The target was a diguanylate cyclase from Gammaproteobacteria.

Target sequence: MANKESHPLSLAVIDLDHFKQVNDNYGHPAGDLVLQRVVALCQRHIAQVGTLCRWGGEEFVVLLPHMTQQEAYQRMESIRAEIAMHASQPQVTVSIGVVQYQQNESLLHLFNRADQAMYTAKSEGRNKVVGL

Starting nanobody, numbered sequentially along the chain: QVQLVESGGGLVQAGGSLRLSCAASGFTFEIIIMHWYRQAPGKEREWVAAILVVGSSTHYADSVKGRFTISRDNAKNTVYLQMNSLKPEDTAVYYCNVIAISPDNDVYQYWGQGTQVTVSS

Structure prediction before any mutation:
Amino acid sequence: MANKESHPLSLAVIDLDHFKQVNDNYGHPAGDLVLQRVVALCQRHIAQVGTLCRWGGEEFVVLLPHMTQQEAYQRMESIRAEIAMHASQPQVTVSIGVVQYQQNESLLHLFNRADQAMYTAKSEGRNKVVGL
Amino acid sequence: QVQLVESGGGLVQAGGSLRLSCAASGFTFEIIIMHWYRQAPGKEREWVAAILVVGSSTHYADSVKGRFTISRDNAKNTVYLQMNSLKPEDTAVYYCNVIAISPDNDVYQYWGQGTQVTVSS
């Protein structure tokens, strides 16, 4: 039976917008610095409340225990906004999908929903957070 | 008691292969992600590969893509890193990392002790 007293758990998928262009235009050392900057920004928002996991060359997963969809969305929006407004060059933005774990949902389905939300953010113009 | 034990490291000539293992024991929580990281002397720890346990999706750092393969034994809580076409730049201590979820949806992160890989030219 599903545990109705479980804490909320949310998941976000973060992908850097146009990161290939950063590497192509500025070289890989610059791309690596951009990744380091994005990681540092994410960690400042997440370190006490969740876990940031690298998921690919430009893709990250964030596990957010004790956060509802709305709470996770606001946290991810804060991260998105800070990244977008950062003065360092080369400037980047991120597209983020955010979902909350649903009762009786498989972990695979949870991850797929977050990934779908992130791709929706990209299709709707990038530099945004989408909740599903 | 939770334990992560890496093994399979050693000395190998450039172009050679090694297979690392990470045996996970004592877990009562659901393991959801397993990673390999590495740390060379004087450098920061670097992410190498990830496997999502459910669905077996795999992901790799660009520096190892095409040469390294992360995999998992269905019958065991053991993750592997097959390292082919090794280069001196791959010399590092390799660490296993596990992310698990409790029944109450709390998230836990665990690290192994590491295993040394040395690639001579």
């Amino acid at each position: 039976m599903a545990n109705k007293e479980s804490h909320p758990l949310s998941l976000a998928v973060i992908d850097l917008d146009h990161f290939k262009q950063v590497n192509d235009n500025y070289g890989h050392p610059a791309g690596d610095l951009v990744l380091q900057r994005v990681v540092a920004l994410c960690q400042r928002h997440i370190a006490q409340v969740g876990t940031l996991c690298r998921w690919g060359g430009e893709e990250f997963v964030v596990l957010l225990p004790h956060m509802t969809q709305q709470e996770a969305y606001q946290r991810m929006e804060s991260i998105r906004a800070e990244i977008a407004m950062h003065a360092s060059q080369p400037q980047v933005t991120v597209s983020i999908g955010v979902v909350q774990y649903q009762q009786n949902e498989s972990l695979l389905h949870l991850f797929n929903r977050a990934d779908q939300a992130m791709y929706t953010a990209k299709s709707e113009g990038r530099n945004k957070v989408v909740g599903l | 008691q939770v334990q992560l034990v890496e093994s399979g490291g050693g000395l190998v000539q450039a172009g050679g292969s090694l297979r690392l293992s990470c045996a996970a024991s004592g877990f009562t929580f659901e393991i959801i992600i397993m990673h390999w990281y590495r740390q060379a002397p004087g450098k920061e720890r670097e992410w190498v590969a990830a496997i999502l346990v459910v669905g077996s999706s795999t992901h790799y750092a660009d520096s190892v893509k095409g040469r390294f393969t992360i995999s998992r034994d269905n019958a065991k809580n053991t993750v592997y890193l097959q390292m082919n076409s090794l280069k001196p730049e791959d010399t590092a201590v390799y660490y296993c990392n596990v992310i698990a979820i409790s029944p109450d949806n709390d998230v836990y992160q665990y690290w192994g002790q590491g295993t040394q890989v040395t690639v001579s030219s």

All structures and outcomes here were computed rather than measured, and real binding may differ.

Round 1 made the nanobody substitutions S57→R in CDR2 and D104→Q in CDR3, which together were predicted to improve binding. S57 had lacked a stable partner, whereas the longer, positively charged arginine formed a salt bridge with target D115. Position 104 went from grazing target H7 to sharing a backbone hydrogen bond with it, while binder I33 lost contact with target W55. Either new interaction could have helped, and the variant became the template.

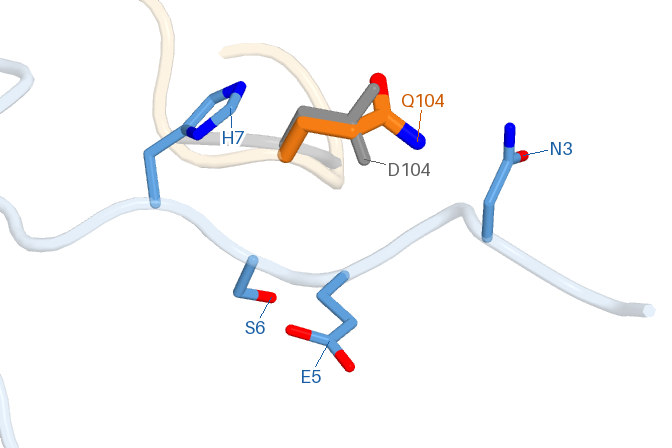
D104→Q is shown with the old side chain in gray, the new one in orange, and target N3, E5, S6 and H7 in blue. Dashes in these pictures mark polar contacts in a single prediction; the text follows the consensus of the predictions, so the two can differ.

Round 2 combined L52→N in CDR2 with D106→Q and V107→T in CDR3, and was computed to be strongly unfavorable. In the template, L52 lay against target W55 and F111, V107 against target L63 and P65, and D106 hydrogen-bonded to target H66. The variant could not be placed reliably. Making two hydrophobic contact residues polar was a plausible cause, and the template was kept.

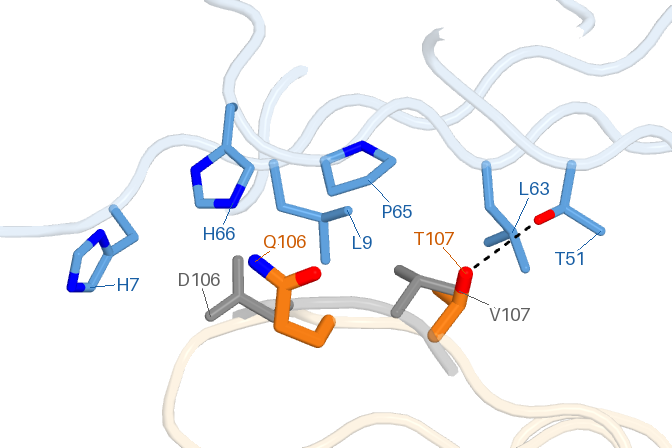
V107→T and D106→Q appear near target H7, L63, P65 and H66.

In round 3, I32→P in CDR1, R57→S, I101→G in CDR3 and V107→I were expected to reduce affinity sharply. No dependable binding arrangement emerged. The set removed the arginine that paired with target D115 and the side chain that covered target L9, and put proline where I32 had met target L63 and L107. The effects could not be separated, and none of the substitutions was retained.

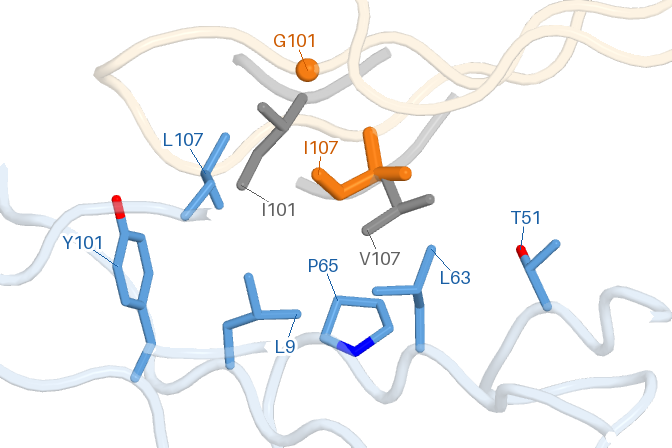
V107→I and I101→G are overlaid on the template's pose, near target L9, L63, P65 and L107.

Round 4 tested N105→W alone in CDR3, and it was predicted to impair binding. Tryptophan preserved the hydrogen bond to the backbone of target H7 and the contacts with target L9 and Y101, adding packing against target H7 and P65. However, binder Q104 lost its backbone bond to target H7, and binder A50 left target W55. The bulky ring may have displaced its neighbors, and N105 stayed in the template.

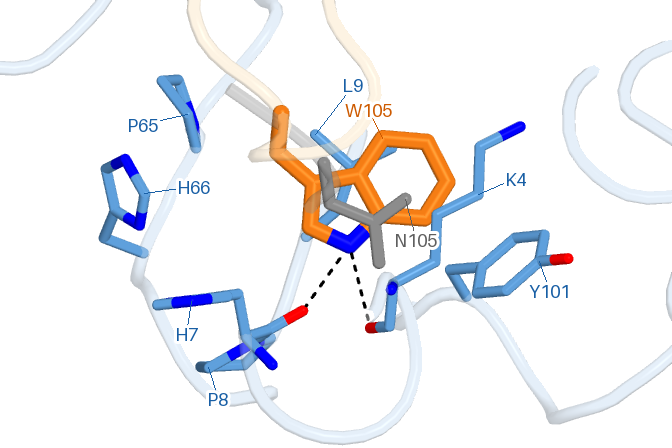
N105→W is shown among target H7, L9, P65 and Y101.

For round 5, L52→I, R57→Q and H59→F in CDR2, along with I101→P, were predicted to be highly deleterious. Binder H59 had formed hydrogen bonds with target W55, including its backbone, which a phenylalanine side chain cannot do. Glutamine likewise lacked the charge to pair with target D115. These remained possible explanations, since the modelled complex was too uncertain to read, and the set was dropped.

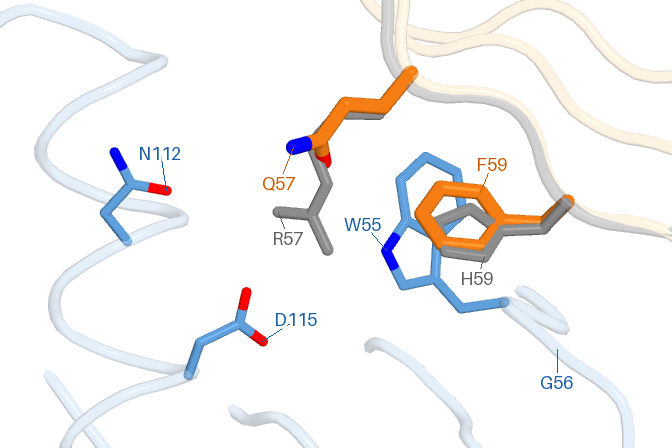
H59→F and R57→Q are superimposed on the template's pose beside target W55, G56, N112 and D115.

Round 6 introduced I51→Y and L52→F in CDR2 with P103→V and V107→S in CDR3, a combination computed to be very unfavorable. Y51 found no lasting partner, F52 kept target W55 and F111, and V103 kept the backbone bond to target S6. The small, polar S107 held target L63 but lost P65. Binder I33 and A50 also lost packing, and the R57 salt bridge broke. The damage appeared widely spread, and the template stood.

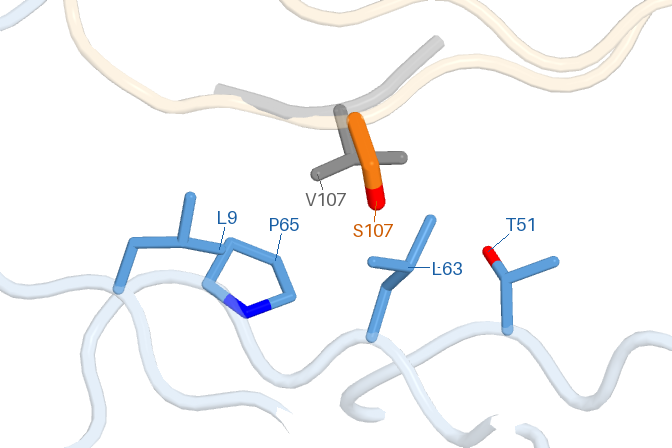
V107→S is drawn with target L9, T51, L63 and P65.

In round 7, H35→Q in CDR1, H59→F, Q104→S and D106→Q were predicted to impair binding severely. The nanobody had no well-defined position on the target. Binder H35 had only brushed target C53 and R54, so disturbing the hydrogen bonds of the other three residues, to target W55, H7 and H66 respectively, seemed the likelier cost. The variant was discarded.

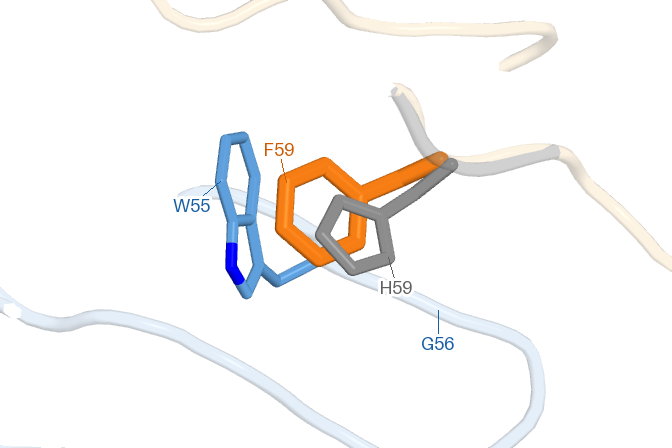
H59→F is laid onto the template's pose next to target W55 and G56.

Round 8 brought together L52→P, R57→S and N105→W, which were expected to reduce affinity. P52 still touched target W55 but no longer reached F111, and S57 gave up the salt bridge to target D115. W105 made the same contacts as in round 4, while binder I32 and I33 lost target L107 and F111, respectively. A looser hold on these helical target residues probably contributed, and nothing was carried forward.

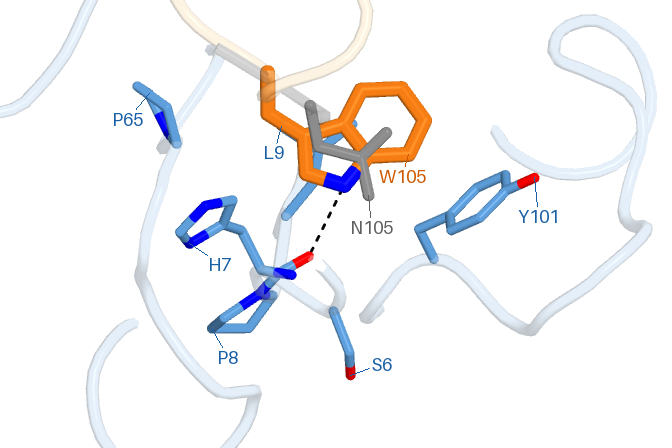
N105→W appears with target S6, H7, P8, L9, P65 and Y101.

The round 9 pair, I33→A in CDR1 and D106→P, was computed to be markedly unfavorable. Alanine removed most of the side chain that had met target F111, and proline removed the group that bonded to target H66 while constraining the loop. Either might explain why no credible complex was obtained. The template was unchanged.

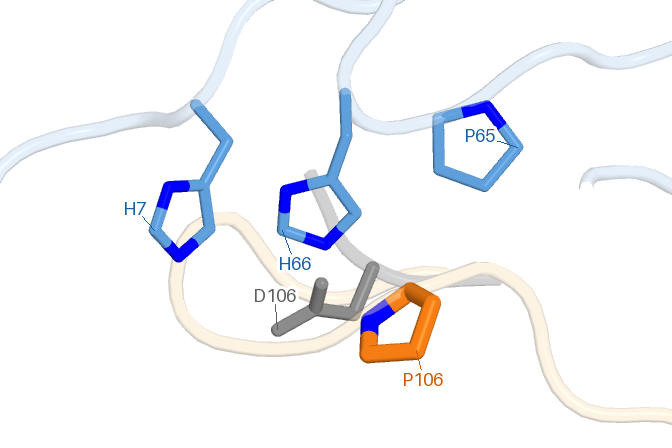
D106→P is overlaid on the template's pose near target H7, P65 and H66.

Round 10 tried I32→L, R57→W and N105→G, and affinity was expected to fall steeply. The variant's placement was too uncertain to assign contacts. Tryptophan could not replace the charge pairing with target D115, glycine had no side chain for target L9 and Y101, and leucine altered the shape facing target L63 and L107. Any of these could have mattered, and all were left behind.

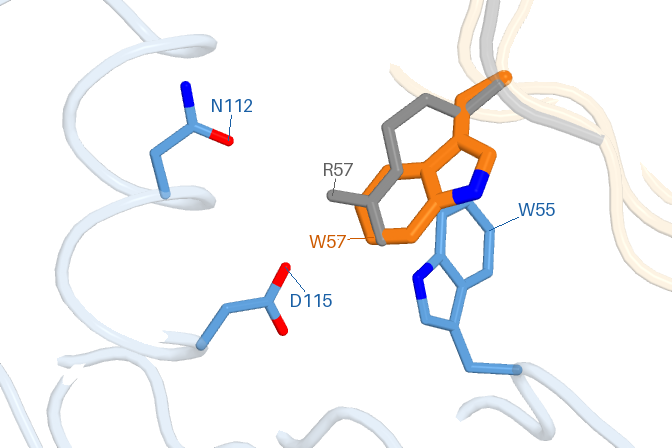
R57→W is placed on the template's pose with target W55, N112 and D115.

In round 11, the single substitution I33→W was predicted to be strongly deleterious. Where isoleucine had touched only target F111, tryptophan also reached C53, W55, V61 and L63. Elsewhere, binder E30, I32 and V54 lost target L107, L63 and L108, respectively. This suggested that the ring was too large to fit without pushing nearby loops away, so I33 was kept.

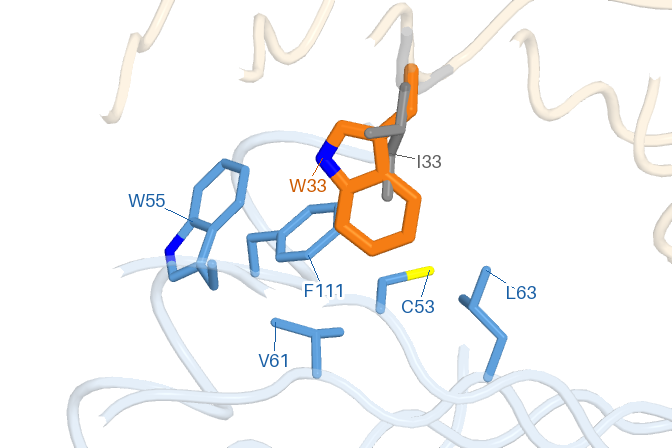
I33→W is shown against target C53, W55, V61, L63 and F111.

Round 12 combined E30→T in CDR1 with I51→P, L52→P and D106→N, and was computed to be unfavorable. T30 retained target L107, and N106 retained the hydrogen bond to target H66. P51 remained marginal, but P52 disengaged from target W55 and F111, and binder H59 lost a hydrogen bond to that tryptophan. Consecutive prolines may have distorted CDR2 more than new packing by binder I33 and V53 could offset. The template remained.

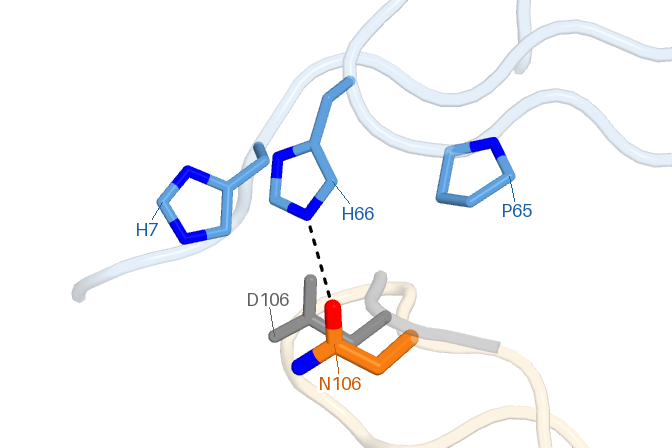
D106→N is drawn beside target H7, P65 and H66.

Round 13 combined I33→F, L52→F, V54→A in CDR2 and N105→L, and was predicted to be beneficial. F33 added target C53, W55 and V61 to its F111 contact, and F52 added target L108 to W55 and F111. A54 kept target L108 but released L107, which binder I101 now touched. L105 exchanged the hydrogen bond to target H7 for contact with S6, keeping L9 and Y101. Binder I32 lost target L63, and binder H59 its bond to the target W55 backbone. Broader hydrophobic packing apparently outweighed these losses, though no substitution could be credited alone. All four entered the template.

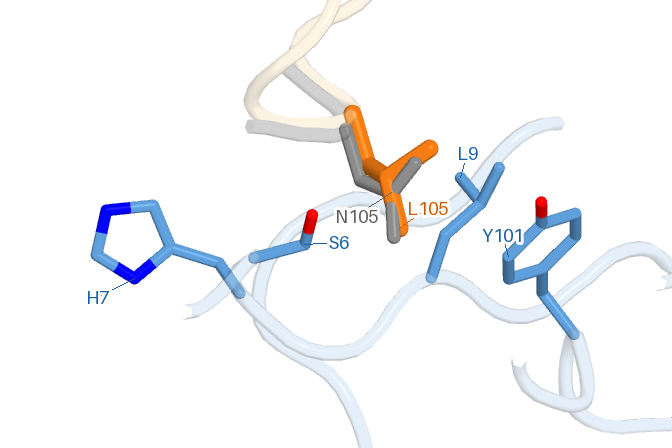
N105→L appears among target S6, H7, L9 and Y101.

In round 14, D106→K alone was expected to reduce affinity greatly. Lysine lost the hydrogen bond to target H66 and merely skimmed it and P65. Binder F33 and A54 also lost target C53 and L108, respectively. The site seemed to suit a short hydrogen-bond acceptor better than a long, positive side chain, and D106 was retained.

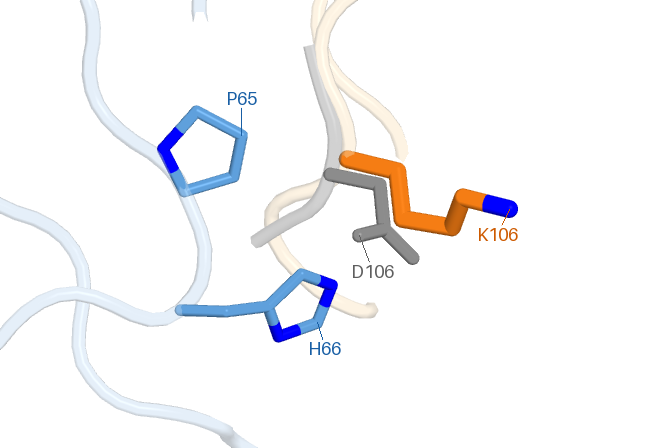
D106→K is shown next to target P65 and H66.

Round 15 made F33→L, R57→G and V107→P, which were predicted to impair binding substantially. L33 kept target C53 and W55 but fell short of V61 and F111. Glycine gave up the arginine's salt bridge to target D115 and its packing along W55 and F111. P107 preserved the valine's contacts and binder I32 regained target L63, so the losses at 33 and 57 were the likelier causes. The set was not adopted.

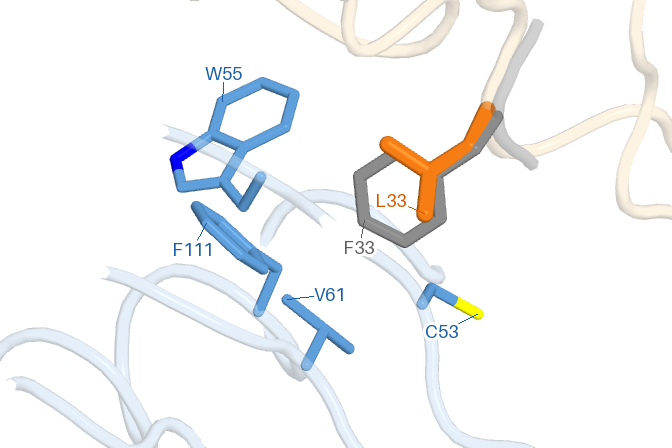
F33→L is drawn with target C53, W55, V61 and F111.

F33→V and H35→D, in round 16, were computed to be highly unfavorable. Neither shorter side chain kept a stable contact, ending both the ring's broad packing and the hydrogen bond that H35 had by then formed with the backbone of target R54. CDR2 gained some contacts but lost others, including the salt bridge to target D115. CDR1 probably no longer filled its part of the interface, and the template was kept.

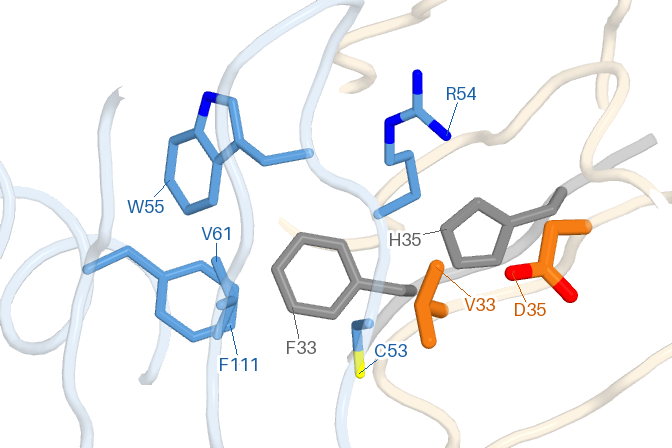
F33→V and H35→D appear near target C53, R54, W55, V61 and F111.

Round 17 tested F29→S in CDR1, which was expected to enhance affinity. Neither residue engaged the target consistently, so direct contacts did not explain the result. Binder R57 gained a hydrogen bond to target N112, possibly through an indirect adjustment of the loops. S29 was carried forward.

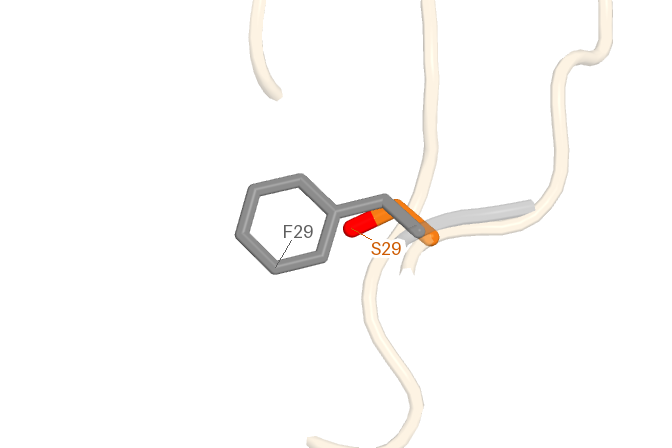
F29→S is shown with no target residue close enough to be drawn.

In round 18, M34→E in CDR1 with I99→V and Q109→E in CDR3 was predicted to improve binding. I99 had only skirted target T51 and L63, whereas the smaller valine settled against target C53, and binder I32 regained target L63. Position 34 still had no stable target partner, and 109 stayed at the fringe of target T51. A closer fit was plausible, but individual contributions were unresolved. All three were kept.

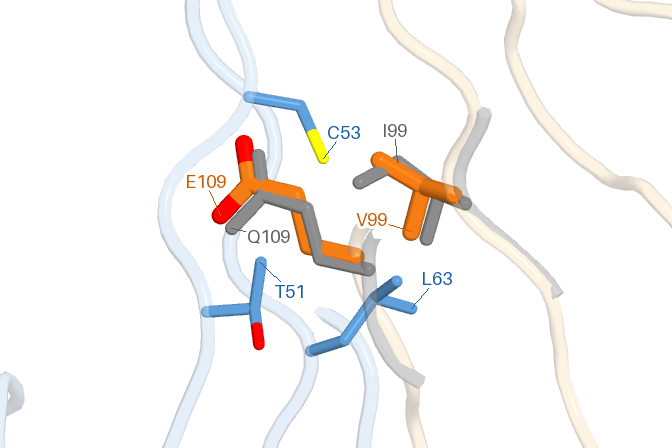
I99→V and Q109→E are drawn with target T51, C53 and L63.

The round 18 design was the best overall, computed to be far more favorable than the start and to have a confidently modelled interface. It carried F29→S, I33→F, M34→E, L52→F, V54→A, S57→R, I99→V, D104→Q, N105→L and Q109→E.

Final sequence: QVQLVESGGGLVQAGGSLRLSCAASGFTSEIIFEHWYRQAPGKEREWVAAIFVAGSRTHYADSVKGRFTISRDNAKNTVYLQMNSLKPEDTAVYYCNVVAISPQLDVYEYWGQGTQVTVSS

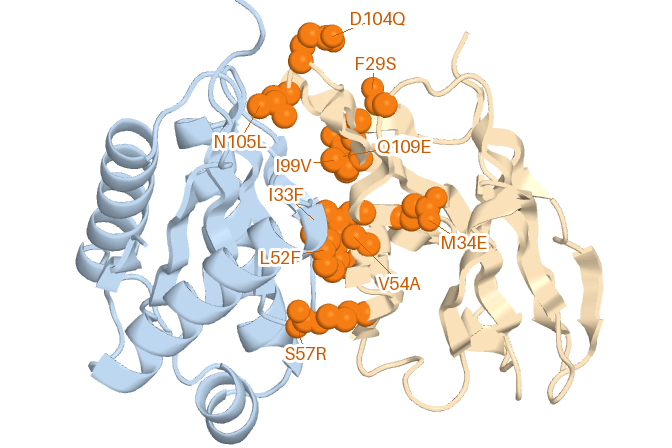
The whole final complex shows the target in pale blue and the binder in pale orange, with side chains that differ from the start as orange spheres.

Overall, the predictions favored a binder that covered the hydrophobic surface around target C53, W55, V61 and F111 with well-sized side chains. Phenylalanines at binder positions 33 and 52 did this, although they arrived with other substitutions. Nonpolar residues at binder 32, 99, 101, 105 and 107 extended the coverage to target L9, L63, P65, Y101 and L107.

Around that surface, the favored designs kept polar partners: binder H35 at the target R54 backbone, H59 against target W55, the Q104 backbone at target H7, and a short acceptor, D106, at target H66. They also kept binder R57, which first paired with target D115 and in the final model instead bonded to target N112 and lay along W55.

The clearest things to avoid, each predicted to be deleterious alone, were tryptophan at 33 or 105 and lysine at 106. Combinations that put proline in the loops, shrank 33, replaced R57 or H59, or made 52 or 107 polar were also disfavored, with less certainty about the cause. In these predictions, a larger side chain with more contacts of its own was no advantage when it cost too much of the surrounding fit.